The binder, a nanobody, covers a patch of strands and adjoining loops on a DUF3192 domain-containing protein from Gammaproteobacteria. Aromatic and aliphatic side chains mingle with charged ones along the strands, and one loop carries neighbouring glutamates. All structures and outcomes here were computed rather than measured, so experiments might show something different.

Target sequence: MTARMLFIVVLFYSSTWASAMTAEQAHNLIQQQTPELLGDGSQLVSVYFFGKSHDLSVVGLERVGDDYLPIRWLVIIESQSVLGWYYPTEEFPVRFENGHLIFPKGTLVEDVNLLPHPPANITLENRVIPFYPASSTR

Starting binder: QVQLVESGGGLVQPGGSLRLSCVASGFPVRRYAMNWFRQAPGKEREFVAGVMSLSNKTYYADSVKGRFTVSRDDAKNTVYLQMNSLKPEDTGVYYCKRGRVRPSLDLWGQGTQVTVSS

Modelled complex:
Amino acid sequence: MTARMLFIVVLFYSSTWASAMTAEQAHNLIQQQTPELLGDGSQLVSVYFFGKSHDLSVVGLERVGDDYLPIRWLVIIESQSVLGWYYPTEEFPVRFENGHLIFPKGTLVEDVNLLPHPPANITLENRVIPFYPASSTR
Amino acid sequence: QVQLVESGGGLVQPGGSLRLSCVASGFPVRRYAMNWFRQAPGKEREFVAGVMSLSNKTYYADSVKGRFTVSRDDAKNTVYLQMNSLKPEDTGVYYCKRGRVRPSLDLWGQGTQVTVSS
Repeated sequence: MTARMLFIVVLFYSSTWASAMTAEQAHNLIQQQTPELLGDGSQLVSVYFFGKSHDLSVVGLERVGDDYLPIRWLVIIESQSVLGWYYPTEEFPVRFENGHLIFPKGTLVEDVNLLPHPPANITLENRVIPFYPASSTR
Repeated sequence: QVQLVESGGGLVQPGGSLRLSCVASGFPVRRYAMNWFRQAPGKEREFVAGVMSLSNKTYYADSVKGRFTVSRDDAKNTVYLQMNSLKPEDTGVYYCKRGRVRPSLDLWGQGTQVTVSS
């Protein structure tokens, strides 16, 4: 009688590498996929991460040009792909949580749920802000 | 009820220092790009220094780089301009500004006078 030894290999997958996106990672994706949002490289640019929910990440992009006027985008990223952006925005959310953009207390905004897909428009401070899909000319 | 109030201006000799304060009311300064501008008599307002929203990155006019430092204290809802090595050409009224994407939504303070003279 041959004794059989069963080796049970338990594979632990760390999900930490798939949980959150850093501002630097978001900047790199924008530079790779939608570099037009970063301008020609002569302008001061900052990227802000507001959160991840499901496969969507919400990133703020702020650019200050030679006229010192701020320009602001809310960039929506699905996994590692830029889906598009809301532009122009006067306000950034405080966070993106449970599929919803959460704005500062007192902001005039309807509930903004990005799931399952970003809506075509959001209304923020009495302005309709359209969603611009990233080019799909692939 | 939103408001910006500058203070800390005065008369100072060349090479001296001043620290300007801009106290904001009705909104958190961290959420907006905050700028300093100045206006000498007979001239247009000109940019001096700014700090970006959220990121704390700062930017300066070439004429003040290395001499001026802008900073923000979120707890006091205040923006500062530290001015060192002051020159007569730094003389003017200094304004704090909350920048918006649309310039018609900009908010300006009343200004504080800085005079650099021997």

Residues are numbered sequentially along each chain, not by an antibody scheme.

## Round 1: Lys57→Gly

In the starting design, the first parent, Lys57 of CDR2 lay against target Leu44 and hydrogen-bonded to the backbone of target Val45. The binder with Lys57→Gly was predicted to underperform the parent. Glycine only grazed Leu44, and binder Ser53 and Ser55 lost contacts with target Tyr48, perhaps because the loop became looser.

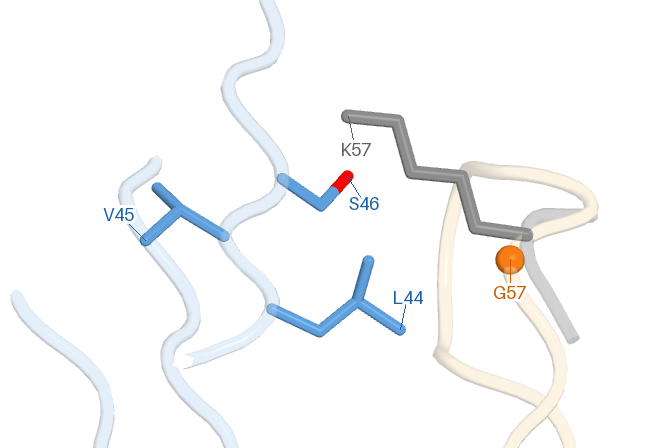
Lys57→Gly, with the old side chain in gray, the new residue in orange and target Leu44, Val45 and Ser46 in blue. The close-ups each come from a single predicted structure, whose polar contacts are dashed; the text follows the consensus of the predictions, so the two can differ.

## Round 2: Ser53→Lys

Ser53 in CDR2 hydrogen-bonded to target Tyr48 and Glu62 through backbone atoms, and to target Glu62 and Arg72 through its hydroxyl. The predicted affinity of the Ser53→Lys variant came out far behind the parent's. No reliable bound arrangement emerged. A long, positive side chain probably could not fit beside Arg72.

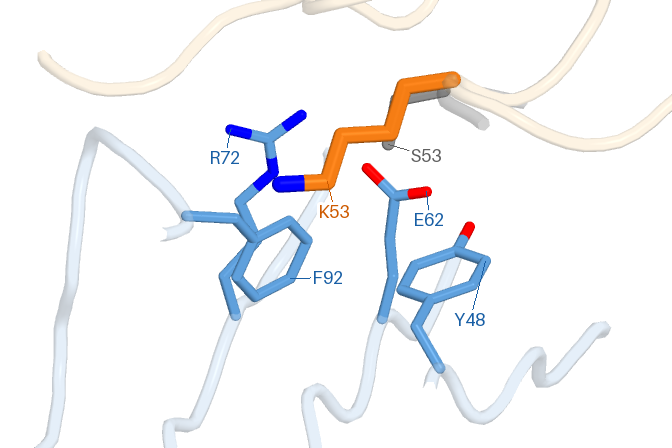
Ser53→Lys laid onto the parent's pose, with target Tyr48, Glu62, Arg72 and Phe92.

## Round 3: Gly99→Ala

Gly99 in CDR3 hardly reached target Pro70. Gly99→Ala strengthened predicted binding, and the variant became the parent. The added methyl rested on Pro70, and binder Leu105 gained contact with target Glu90. Alanine likely filled a small gap and may also have stiffened the loop.

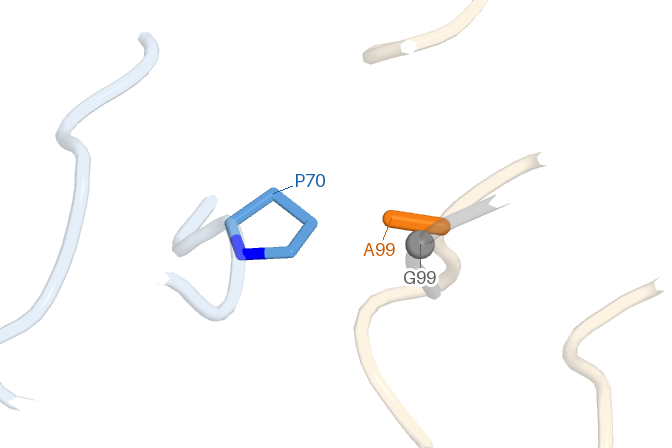
Gly99→Ala beside target Pro70.

## Round 4: Leu54→Asp

Leu54 in CDR2 nestled among target Tyr48, Phe50 and Phe92. The binder with Leu54→Asp was predicted to underperform the parent by a wide margin. Aspartate touched only Tyr48, and binder Arg100 stopped leaning on target Glu90. Aromatic rings offer a carboxylate little in exchange for the water it sheds, which probably added to the cost of the lost packing.

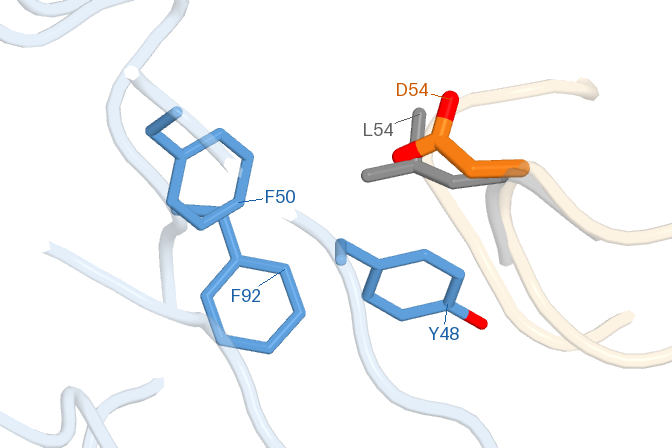
Leu54→Asp with target Tyr48, Phe50 and Phe92.

## Round 5: Pro103→Met

Pro103 in CDR3 sat against target Leu69. The computed affinity of the Pro103→Met variant fell behind the parent's. Methionine found no lasting partner, and binder Val101 lost target Arg72, although binder Asn35 gained a hydrogen bond to the backbone of target Tyr68. Proline's rigid ring may have held CDR3 in a useful shape.

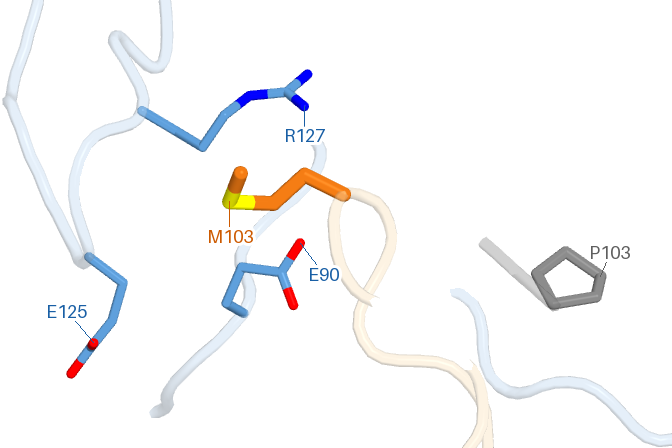
Pro103→Met, with the parent laid onto the new pose, near target Glu90, Glu125 and Arg127.

## Round 6: Met52→Ile and Ser53→Thr

In CDR2, Met52 stretched across target Leu44, Val45, Ser46, Glu62 and Val64, while Ser53 bonded to target Tyr48, Glu62 and Arg72. Together, Met52→Ile and Ser53→Thr weakened modelled binding. Isoleucine missed Val45, while threonine kept serine's bonds and added contact with target Phe92.

Elsewhere, binder Arg31 lost its backbone bond to target Arg72, and binder Ala33 left target Pro70. Binder Arg102 gained a bond to the backbone of target Glu125, but binder Arg100 approached the like-charged Arg72. The branched side chains may have shifted the fit, though neither change can be blamed separately.

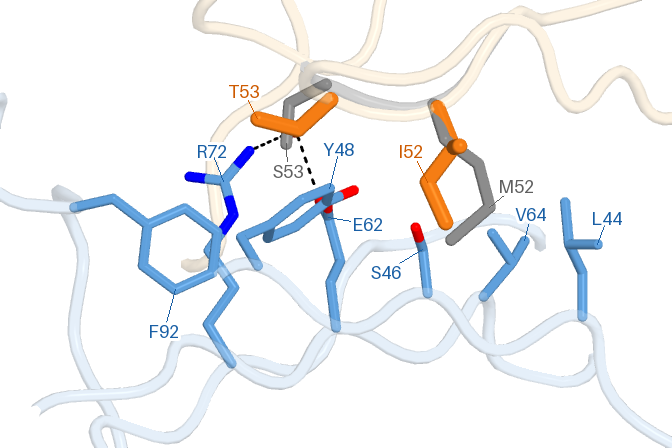
Met52→Ile and Ser53→Thr with target Leu44, Ser46, Tyr48, Glu62, Val64, Arg72 and Phe92.

## Round 7: Leu54→Val

The parent's Leu54 still touched target Tyr48, Phe50 and Phe92. The binder with Leu54→Val was predicted to bind far more weakly. Valine, like aspartate, reached only Tyr48. Being nonpolar was apparently not enough, and the position seemed to need leucine's length.

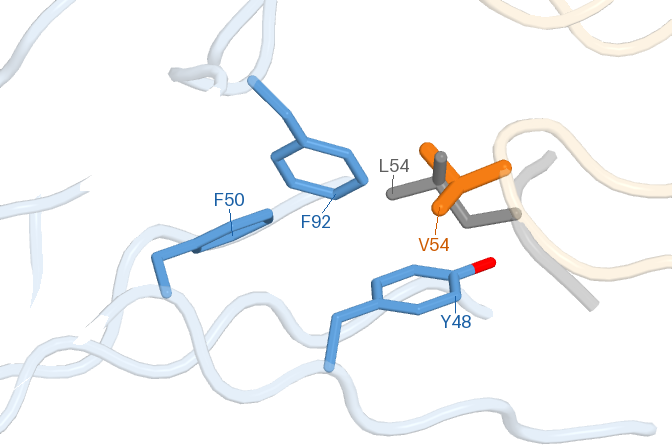
Leu54→Val with target Tyr48, Phe50 and Phe92.

## Round 8: Arg102→Lys

Arg102 in CDR3 met target Glu90 through packing, a salt bridge and a backbone hydrogen bond, and lay against target Arg127 despite their like charges. In predicted affinity, the Arg102→Lys variant trailed the parent. Lysine retained only the backbone bond, suggesting that side-chain contact here mattered more than positive charge alone.

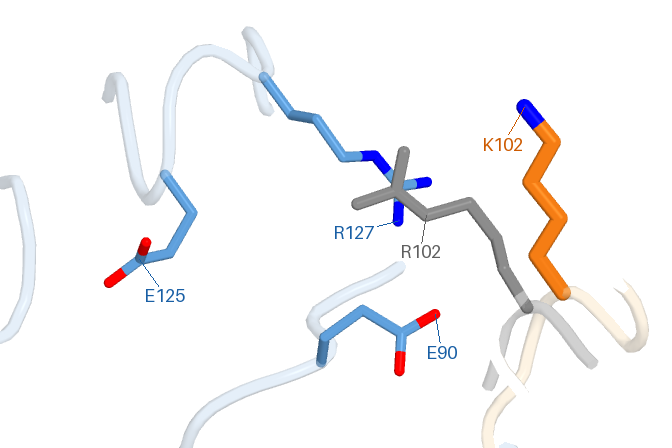
Arg102→Lys with target Glu90, Glu125 and Arg127.

## Round 9: Ser53→His

The parent's Ser53 was hydrogen-bonded to target Tyr48, Glu62 and Arg72. Ser53→His greatly weakened predicted binding. As with lysine, the binder could not be placed with confidence. Since threonine had preserved these bonds, the likeliest explanation was too little room for a large side chain.

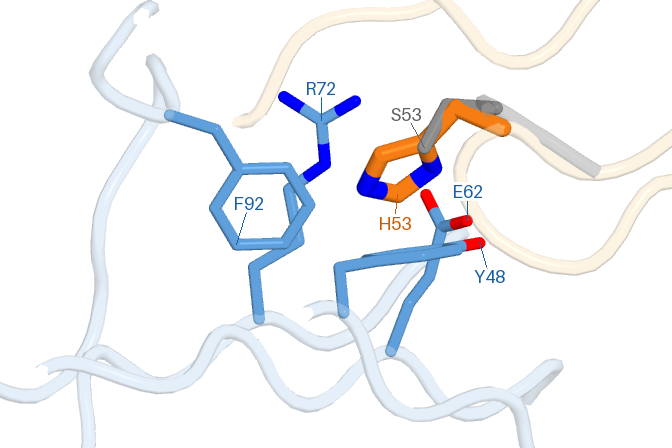
Ser53→His laid onto the parent's pose, with target Tyr48, Glu62, Arg72 and Phe92.

## Round 10: Tyr59→Phe

Tyr59 in CDR2 covered target Leu44, Val64 and Tyr68. The binder with Tyr59→Phe was predicted to roughly match the parent, which was kept. Phenylalanine covered the same residues, so the ring appeared to do the work without the hydroxyl.

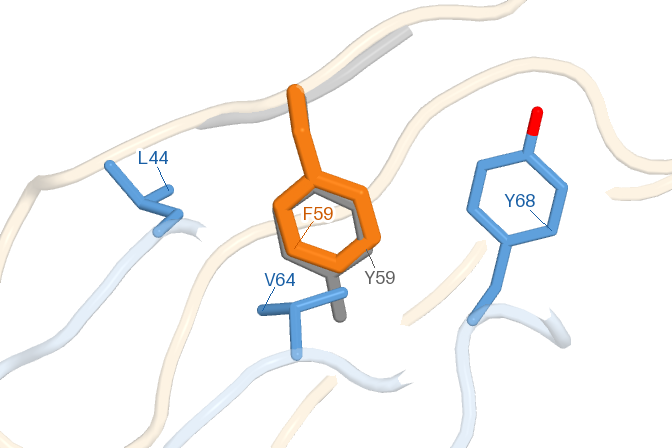
Tyr59→Phe with target Leu44, Val64 and Tyr68.

## Round 11: Ser55→Ile

Ser55 in CDR2 hydrogen-bonded to target Ser46 and touched target Tyr48. The modelled affinity of the Ser55→Ile variant came out behind the parent's. Isoleucine merely rested on Ser46, and packing was lost between binder Ala33 and target Pro70 and between binder Arg100 and target Glu90. A small hydroxyl-bearing residue probably suited this polar spot better.

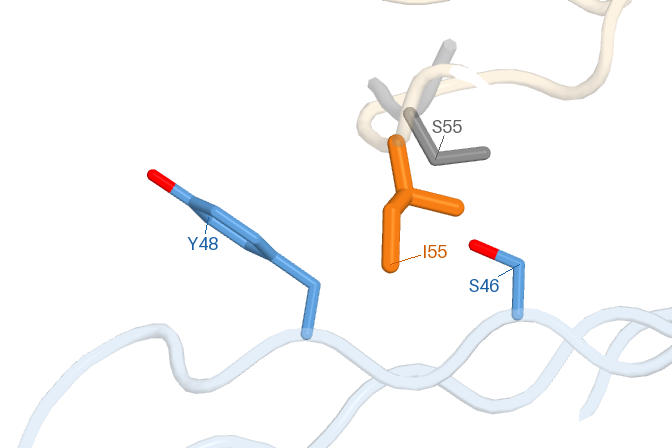
Ser55→Ile with target Ser46 and Tyr48.

## Round 12: Tyr32→Ala and Arg102→Leu

Tyr32 in CDR1 lay against target Glu91 and hydrogen-bonded to it, while binder Arg102 engaged target Glu90 and Arg127. Tyr32→Ala with Arg102→Leu left predicted binding about unchanged, and neither was carried forward. Alanine made no stable contact, while leucine kept the backbone bond to Glu90 and the packing against Arg127.

Binder Arg31 lost its backbone bond to target Arg72 but replaced binder Arg100 in a salt bridge with Glu91, and binder Ala99 left target Pro70. Relief of the repulsion with Arg127 may have offset the losses, but the changes were not tested apart.

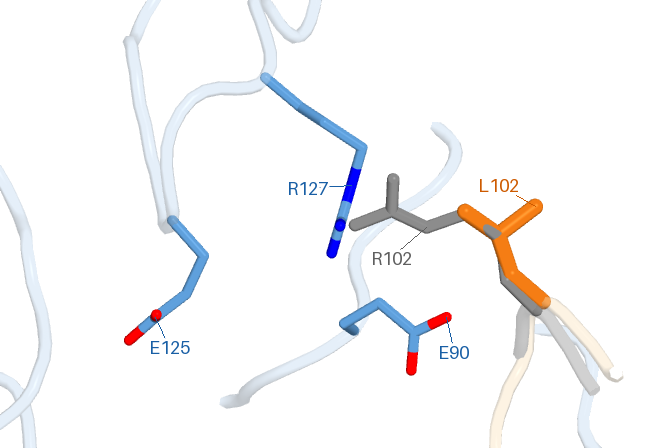
Arg102→Leu with target Glu90, Glu125 and Arg127.

## Round 13: Arg31→Ser

Arg31 in CDR1 hydrogen-bonded to the backbone of target Phe92 and Pro93, touched target Pro104 and made a backbone bond to target Arg72. The binder with Arg31→Ser fell far short of the parent in the predictions. Only the bond to Arg72 survived, and binder Val101 lost its contact with that residue. Serine was presumably too short to reach the target's loops.

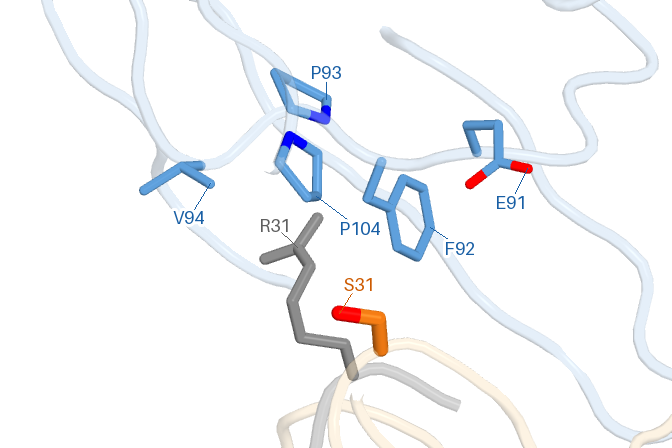
Arg31→Ser with target Glu91, Phe92, Pro93, Val94 and Pro104.

## Round 14: Pro28→Ser and Arg102→Thr

Pro28 in CDR1 had no consistent target contact, while binder Arg102 formed its salt bridge with target Glu90 close to target Arg127. Pro28→Ser with Arg102→Thr strengthened computed binding, and both entered the parent. Ser28 likewise found no steady partner. Thr102 kept the backbone bond to Glu90 and added a hydrogen bond from its hydroxyl. Holding Glu90 without repelling Arg127 plausibly helped, although an indirect effect of Ser28 could not be excluded.

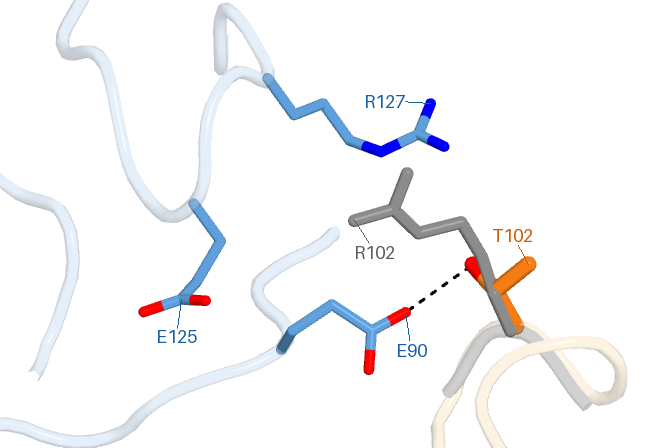
Arg102→Thr with target Glu90, Glu125 and Arg127.

## Round 15: Ala33→Ile

Ala33 in CDR1 touched target Pro70. The predicted affinity of the Ala33→Ile variant came out ahead of the parent's, and the change was kept. Isoleucine reached target Glu62 as well as Pro70, probably filling space that alanine had left empty.

Nearby, binder Asn35 bonded to the backbone of target Tyr68, binder Ser55 bonded to target Ser46, and binder Ala99 traded target Pro70 for Leu69. Binder Arg31 lost its bond to target Pro93, and binder Leu54 lost target Phe92.

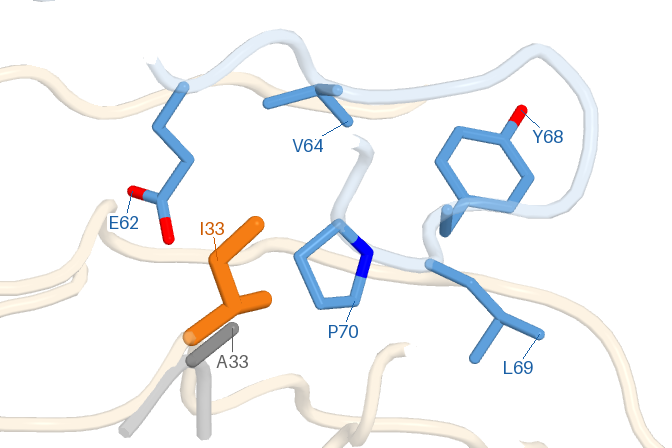
Ala33→Ile with target Glu62, Val64, Tyr68, Leu69 and Pro70.

## The final design and the target's preferences

The best design combined Pro28→Ser, Ala33→Ile, Gly99→Ala and Arg102→Thr. It had a confidently modelled interface and was predicted to bind far better than the start.

Final binder: QVQLVESGGGLVQPGGSLRLSCVASGFSVRRYIMNWFRQAPGKEREFVAGVMSLSNKTYYADSVKGRFTVSRDDAKNTVYLQMNSLKPEDTGVYYCKRARVTPSLDLWGQGTQVTVSS

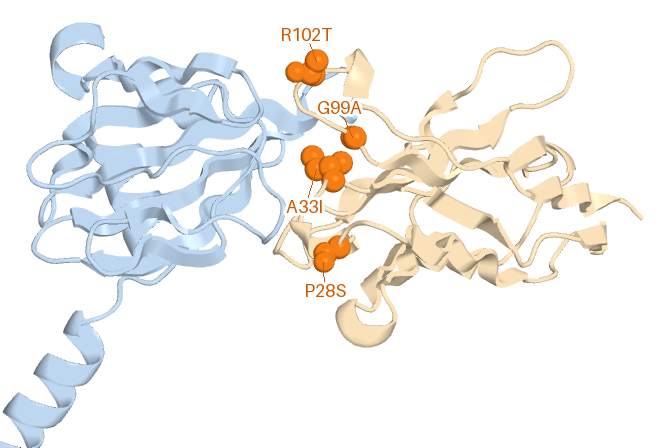
The final complex, with the target in pale blue, the binder in pale orange and the side chains that differ from the start as orange spheres.

The predictions favor a binder that keeps Arg31 reaching to the target's loop backbone and leaves CDR2 largely intact. That means small hydroxyl side chains at binder positions 53 and 55, leucine at 54 against target Tyr48 and Phe50, lysine at 57 and an aromatic ring at 59. Binder Met52 packs broadly, though it was never changed alone.

They also favor more nonpolar bulk near target Leu69 and Pro70, supplied by binder Ile33 and Ala99. At binder position 102 they lean toward a neutral hydrogen-bonding partner for target Glu90, although threonine was only tested alongside Ser28. The binder changes to avoid are large residues at 53, short or charged ones at 54, isoleucine at 55, lysine at 102, shortening Arg31 or Lys57, and trading Pro103 for a flexible methionine.